Engineer: Which surface of the target, an NAD-binding protein from Enterobacteriaceae, does this 93-residue minibinder cover?

The target is: NHTMHRKDHFIVCGHSILAINTILQLNQRGQNVTVISNLPEDDIKQLEQRLGDNADVIPGDSNDSSVLKKAGIDRCRAILALSDNDADNAFVESPA

The starting binder is: MKKKIKSLTPELSDLSLEEFKRVLDEFIRLFKDPELKEILKMVFEEFLLVARSEGKGSIHLSVAVSKDGDDETLHIFANKKKAIKFMKLLNKN

Backbone model:
Amino acid sequence: NHTMHRKDHFIVCGHSILAINTILQLNQRGQNVTVISNLPEDDIKQLEQRLGDNADVIPGDSNDSSVLKKAGIDRCRAILALSDNDADNAFVESPA
Amino acid sequence: MKKKIKSLTPELSDLSLEEFKRVLDEFIRLFKDPELKEILKMVFEEFLLVARSEGKGSIHLSVAVSKDGDDETLHIFANKKKAIKFMKLLNKN
């Protein structure tokens, strides 16, 4: 399900209008995109439906190194942290 | 690995098209890879469009490049706190 690659994919963090438009434009340019989003499970499914084959979605906290590693941060071509309203509380205000 | 970061927090009421182009050019010069330059341009233009449509008074944009030989990794952050925390995570590894 994977091979060792050169840096070929993009990681986009967030689910804002900016993030979504950026994902779609990356896909139009032939780029592989992995999305990190901390939305609740039902909203993740809606996001997946909206994006279709344009991106893979990894649920999780983009501040979590294990989530970043799962998304391929060590081999990605770019990280685009484009959330402004959706997950920023995860940095310092992650109320349990 | 070598890392450079450039950050801006402009007031949108003060930005002309020419000023945005000048700022974009400063970020683009961080990279050699023309495809990453095109991606950066696309994100910056989309950022401007979205911020204006939402009526924001200001925006934040941080751009970093990490270089390992000829391999460049593009980092874009729309949030200053996230940029700082992410760079700390990279330094721990």
């Amino acid at each position: 399900n994977h091979t060792m690659h050169r840096k070929d994919h993009f990681i986009v963090c967030g689910h804002s209008i900016l993030a979504i438009n950026t994902i779609l434009q990356l896909n139009q340019r032939g780029q592989n995109v992995t999305v990190i989003s901390n939305l609740p499970e039902d909203d993740i499914k809606q996001l997946e439906q909206r994006l279709g084959d344009n991106a893979d979605v990894i649920p999780g906290d983009s501040n979590d190194s294990s989530v970043l590693k799962k998304a391929g941060i060590d081999r990605c071509r770019a990280i685009l942290a484009l959330s402004d309203n959706d997950a920023d509380n995860a940095f310092v205000e992650s109320p349990a | 690995m070598k890392k450079k970061i450039k950050s801006l927090t402009p007031e949108l009421s003060d930005l002309s098209l020419e000023e945005f182009k000048r700022v974009l050019d400063e970020f683009i010069r961080l990279f050699k890879d023309p495809e990453l330059k095109e991606i950066l341009k696309m994100v910056f233009e989309e950022f401007l469009l979205v911020a204006r449509s939402e009526g924001k008074g200001s925006i934040h944009l941080s751009v970093a490049v990490s270089k390992d030989g000829d391999d460049e990794t593009l980092h874009i952050f729309a949030n200053k706190k996230k940029a700082i925390k992410f760079m700390k995570l990279l330094n721990k590894n």

Analyst: It covers an exposed strand edge and the helices on either side. Binder strand 3 pairs with the backbone of target R77, I79 and A81. Helix 2 lies along the target helix spanning I17 to R29, and helix 3 meets target S62, N63 and L68. The structures and effects discussed here are unverified predictions from a model, with nothing measured.

Engineer: Does the binder mutation L74T do anything to binding?

Analyst: Yes, it greatly weakens predicted binding. In strand 3, L74 pairs with target R77 and I79 and rests against A78 and L80. Threonine holds no lasting contact, the binder shifts, and helix 2 loses some packing. The smaller, more polar side chain probably anchors the strand poorly. L74 stays.

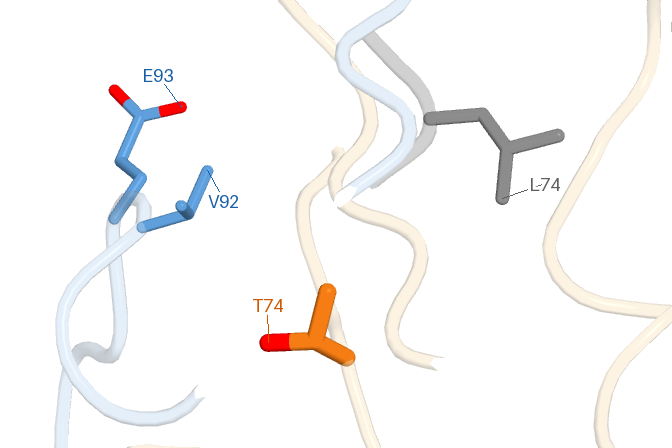
L74T near target V92 and E93, with the old binder overlaid on the new pose, the old side chain gray, the new orange and target residues blue. Here and below, any dashes link polar atoms that lie close in one sampled model; a bond that most other predictions lack is treated as absent in the text.

Engineer: Does F86M disrupt association with the target?

Analyst: No, it is predicted to promote association. In helix 3, F86 touches target L68, I73 and I79, while methionine keeps only L68 and I79. The contacts don't explain the gain, though a flexible side chain may fit this hydrophobic patch more comfortably. This variant becomes the working design.

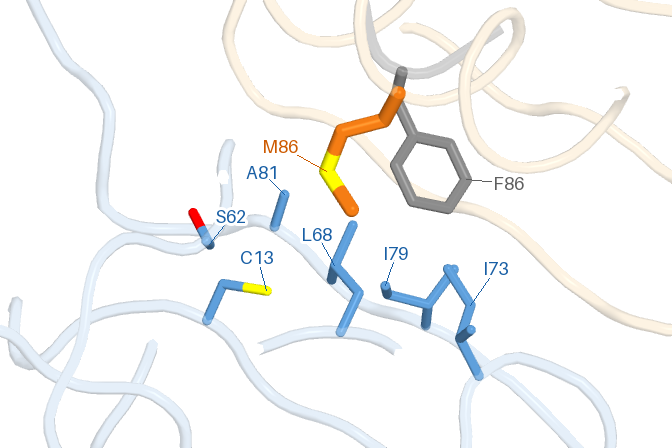
F86M among target L68, I73 and I79.

Engineer: Is E35G with K56R an upgrade?

Analyst: Yes, a predicted upgrade. Glycine in helix 2 gives up the glutamate's salt bridge to target R77 and hydrogen bond to Q31. In a binder loop, R56 forms a salt bridge with target D84, where lysine has no stable partner. Binder L74 also loses target L80, and binder M86 loses target I79. The new bridge may outweigh these losses, but neither mutation is isolated. Both enter the working design.

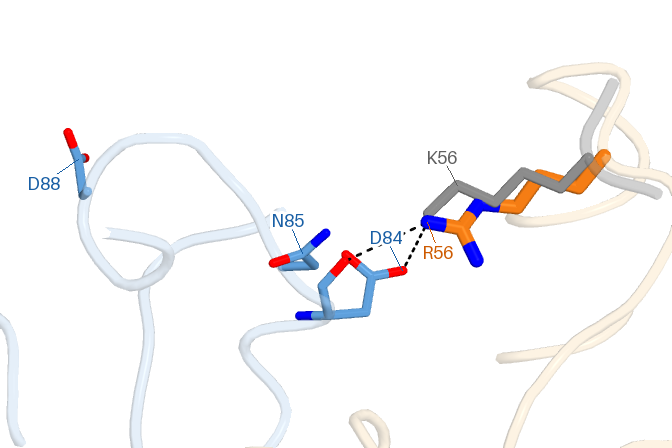
K56R beside target D84, N85 and D88.

Engineer: Is the variant with E46R and K82R tighter or looser than the working design?

Analyst: Far looser, as modelled. E46 in helix 2 lies against target L18 and hydrogen-bonds to N21 and Q25, whereas arginine merely leans on Q25. In helix 3, K82 hydrogen-bonds to target S62 and N63 and touches A81; arginine bonds to S62 and S83 instead. Either mutation could be responsible, and neither is kept.

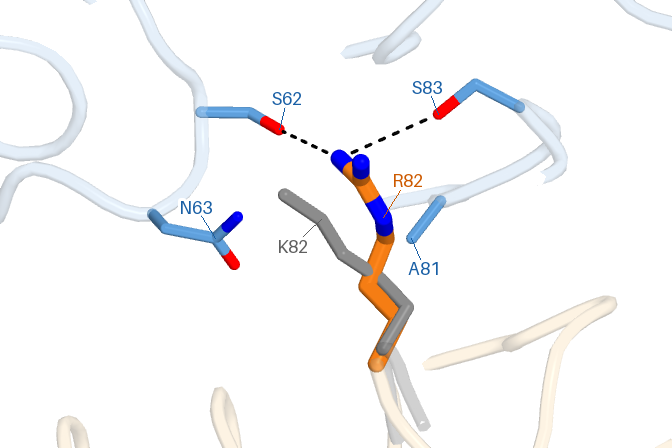
K82R with target S62, N63, A81 and S83.

Engineer: Does K82Q make the binder stick better?

Analyst: No, predicted binding is much worse. Glutamine retains target S62 and A81 but loses the hydrogen bond to N63. Lysine's charged tip seems better suited to linking these neighboring loop residues, so it stays.

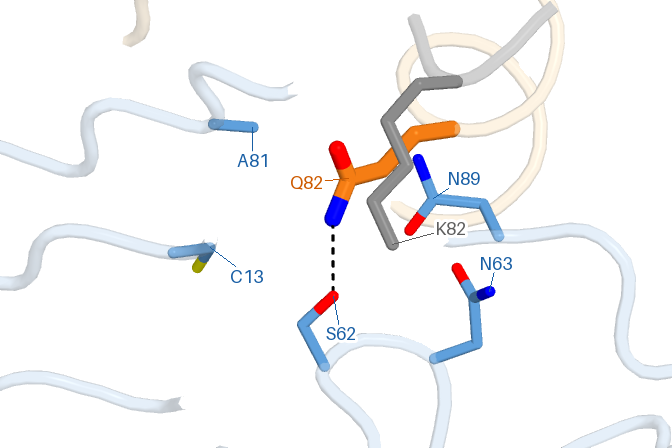
K82Q with target S62, N63 and A81.

Engineer: Does combining I76L with K82Q change binding?

Analyst: Yes, it sharply weakens computed binding. Q82 again misses target N63. In strand 3, L76 keeps target L80 and the backbone bond to A81, but loses the one to I79, perhaps because leucine favors strands less than isoleucine does. Helix 2 also sheds contacts. K82Q is very damaging alone, so the share due to I76L is unclear. Both are dropped.

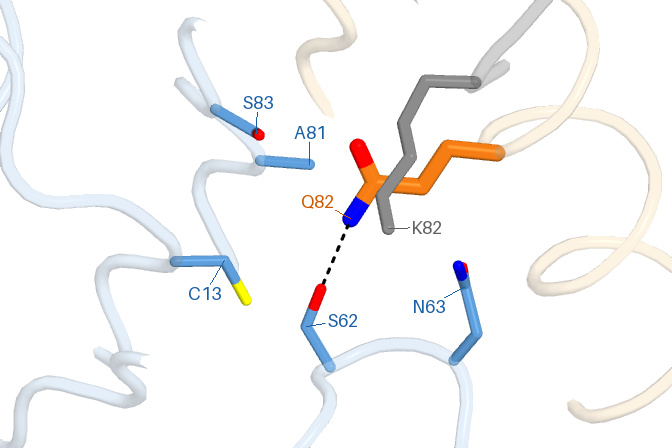
K82Q near target S62, N63, A81 and S83.

Engineer: Does A78T disrupt association?

Analyst: No, predicted association is essentially unaffected. This loop position keeps its backbone bond to target A81 and its contact with L82. Threonine adds a hydrogen bond to the A81 backbone, which may only repay the cost of taking its hydroxyl out of water. The working design keeps alanine.

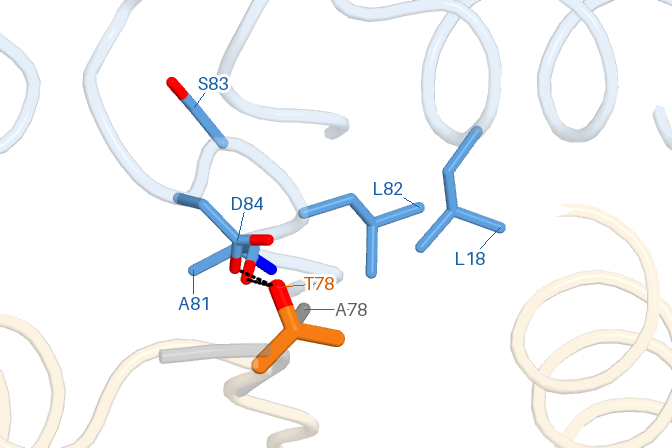
A78T beside target A81 and L82.

Engineer: Is V50I an upgrade?

Analyst: No, more of a sidegrade in the predictions. V50 in helix 2 touches target I17, and the larger isoleucine also reaches L18. Meanwhile binder M42 loses target T22, so the packing changes may cancel. Valine stays.

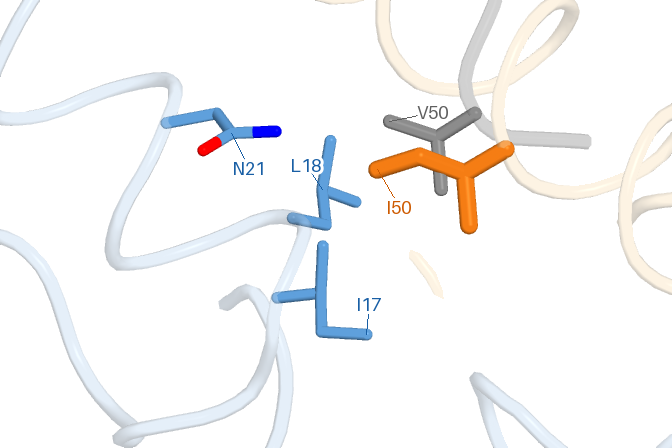
V50I facing target I17, L18 and N21.

Engineer: With N79D and L89V, is binding tighter or looser?

Analyst: Much looser, by prediction. Binder loop residue 79 still touches target D84, now placing an acid against an acid. In helix 3, the shorter V89 keeps target S65 but loses N63. Binder M42 and E46 also lose target T22 and N21, respectively. Repulsion and reduced packing could both contribute, and neither mutation is retained.

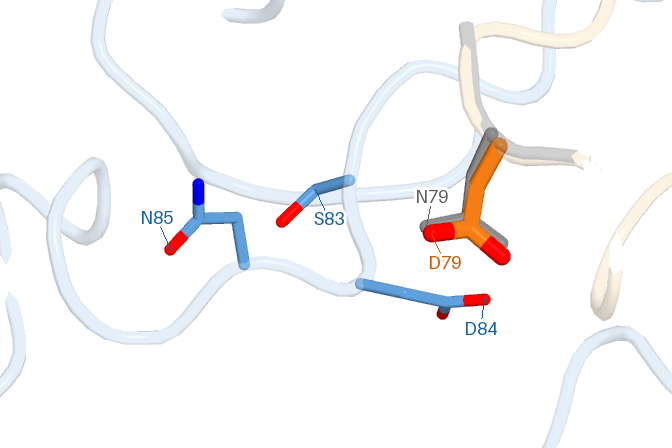
N79D beside target S83, D84 and N85.

Engineer: Do L36N and K85Y help the binder stick?

Analyst: No, modelled binding is far worse. L36 in helix 2 rests on target R77, which asparagine hardly reaches. In helix 3, K85 only grazes target N63, while tyrosine bonds to its backbone and contacts target F91. Binder L74 loses target A78. The lost packing may outweigh the tyrosine's gains, though the effects aren't separated. Both are discarded.

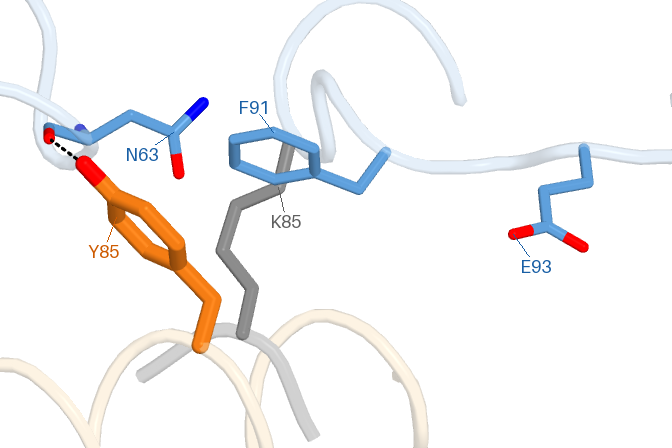
K85Y with target N63, F91 and E93.

Engineer: Does V50N with A78P have any effect?

Analyst: Yes, a large predicted weakening. Polar N50 touches target L18 in place of I17. Proline has no backbone amide hydrogen to donate, and P78 loses the backbone bond to target A81 along with its L82 contact. Binder F47 picks up target L82, but binder E46 loses its hydrogen bonds. Either mutation could plausibly hurt, and neither carries forward.

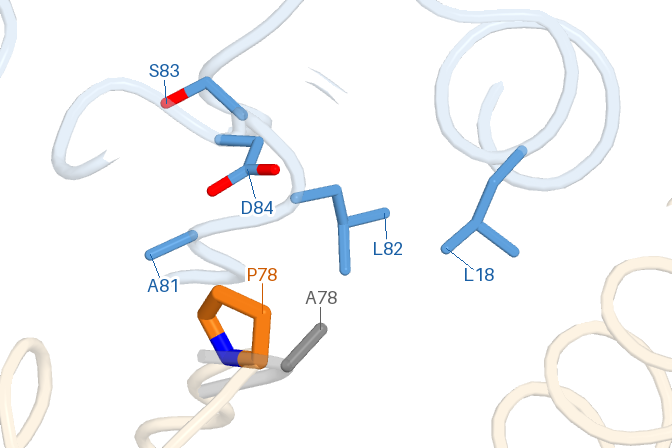
A78P next to target A81 and L82.

Engineer: Does N79D alone disrupt association?

Analyst: Yes, severely, in the model. Neutral asparagine sits against target D84, whereas aspartate brings a like charge close to it. Binder R56 loses its salt bridge to D84, and binder E46 loses target L18. Repulsion is the likely cause, and this mutation could account for the earlier loss with L89V. N79 stays.

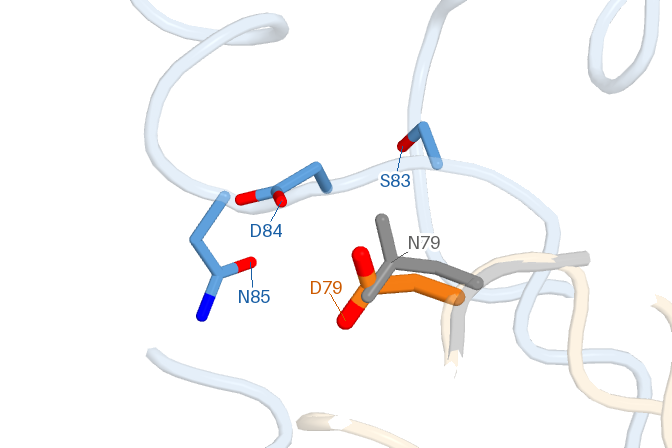
N79D with target S83, D84 and N85.

Engineer: Is E46Q with K85I an upgrade?

Analyst: No, a steep predicted downgrade. The binder adopts a different pose, with Q46 only skimming target L18, N21 and Q25, which glutamate engages. I85 brushes the target strand around I79, where lysine brushes N63. The rearrangement makes blame hard to assign, and both are dropped.

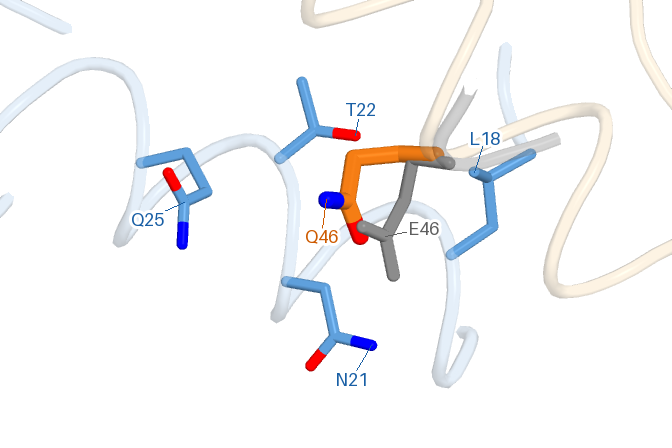
E46Q with target L18, N21, T22 and Q25.

Engineer: Is the variant with only E46Q tighter or looser?

Analyst: Looser, as computed. Glutamine keeps the hydrogen bond to target N21 but loses the one to Q25, along with the L18 contact. A carboxylate accepts hydrogen bonds through both oxygens, which probably suits these neighboring target amides. E46 stays.

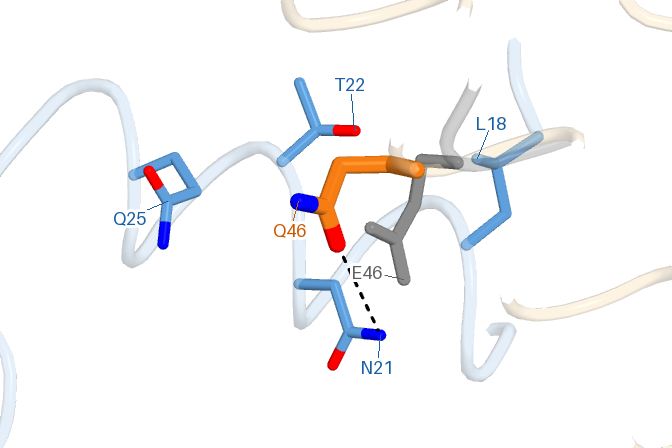
E46Q facing target N21 and Q25.

Engineer: Does E46Q with E72D make the binder stick better?

Analyst: No, expected binding is much worse. Q46 makes only glancing contact with the target helix, and strand 3 residue 72 scarcely meets target R77 as either acid. Binder V50 loses target I17 and the R56 salt bridge breaks, while contacts appear at target Q31 and C76. The drop exceeds that for E46Q alone, suggesting an indirect cost from E72D. Neither is kept.

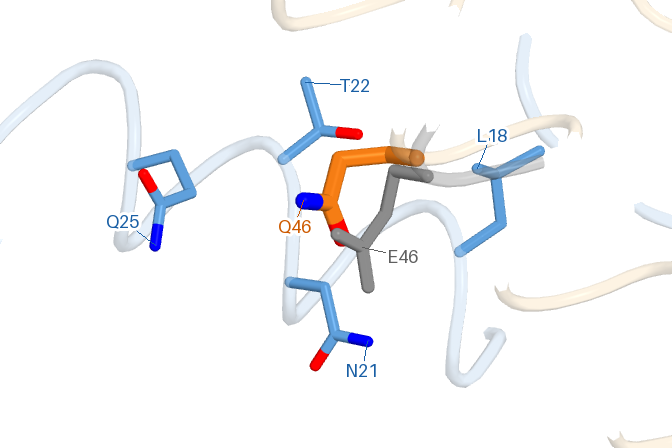
E46Q near target L18, N21, T22 and Q25.

Engineer: Does K82R by itself do anything?

Analyst: Yes, it weakens predicted binding. Arginine keeps target S62 and A81 but, like glutamine, loses N63. It costs less than glutamine, suggesting that positive charge helps but lysine's shape matters too. K82 stays.

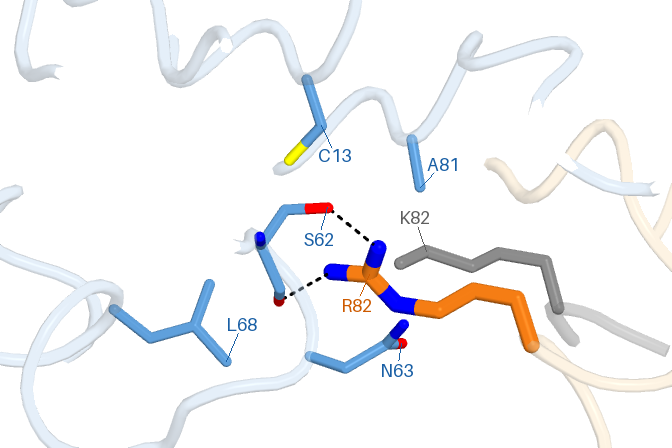
K82R among target S62, N63 and A81.

Engineer: Does V43H disrupt association?

Analyst: Yes, the predicted disruption is large. V43 in helix 2 sits just at the reach of target L18, T22, L80 and L82. With histidine, the binder cannot be placed reliably, so there are no new contacts to interpret. A bulky, polar ring may not fit this mostly hydrophobic space. Valine stays.

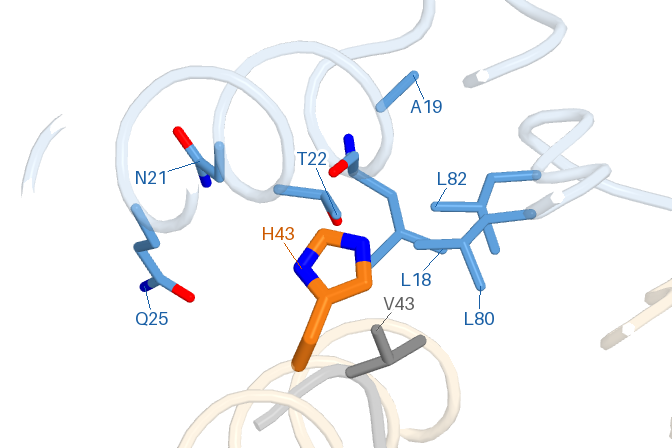
V43H with target L18, T22, L80 and L82.

Engineer: Is N79R an upgrade?

Analyst: No, a predicted downgrade. Arginine trades contact with target D84 for a salt bridge to E93, and the binder shifts. Binder E38 gains a bridge to target R29, and binder F77 meets target V92 and E93, but binder E46 loses target L18 and its bonds to N21 and Q25. Those losses appear to outweigh the gains, so N79 stays.

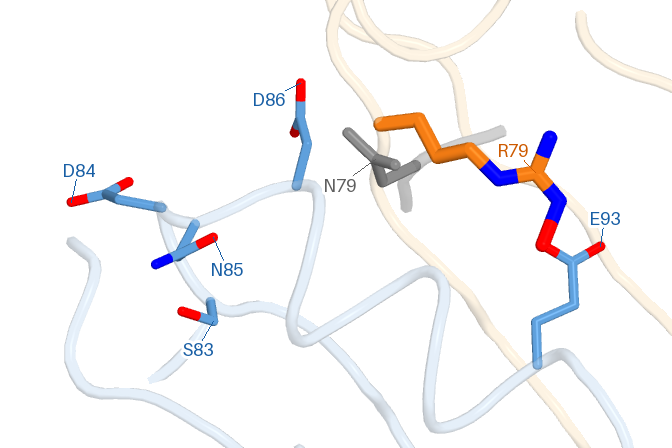
N79R with target D84 and E93.

Engineer: Which design comes out best overall?

Analyst: The working design with E35G, K56R and F86M, which has a confidently modelled interface and is predicted to bind better than the start.

Its sequence is: MKKKIKSLTPELSDLSLEEFKRVLDEFIRLFKDPGLKEILKMVFEEFLLVARSEGRGSIHLSVAVSKDGDDETLHIFANKKKAIKMMKLLNKN

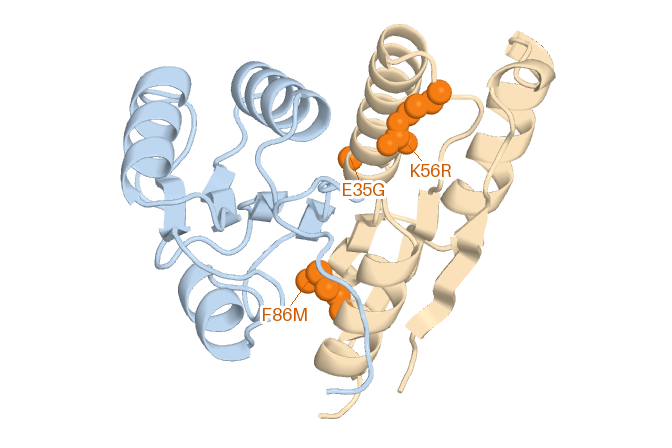
The final complex, with the target pale blue, the binder pale orange and the side chains changed from the start as orange spheres.

Engineer: What does this target want from a binder?

Analyst: The predictions favor backbone pairing from binder L74, I76 and A78 to the target's strand edge, with leucine at 74 and either alanine or threonine at 78. In helix 2, they favor glutamate at 46 for target N21 and Q25, a small hydrophobic residue at 43, and valine or isoleucine at 50. In helix 3, they favor lysine at 82 for target S62 and N63, and methionine at 86 against target L68. Near target D84, they favor neutral N79 and, on evidence shared with E35G, R56.

They argue against threonine at binder position 74, histidine at 43, either charge at 79, and even conservative replacements for E46 or K82. Proline at 78 is suspect too, though it appears only in a pair. Extra contacts seem to bring little when established ones are lost.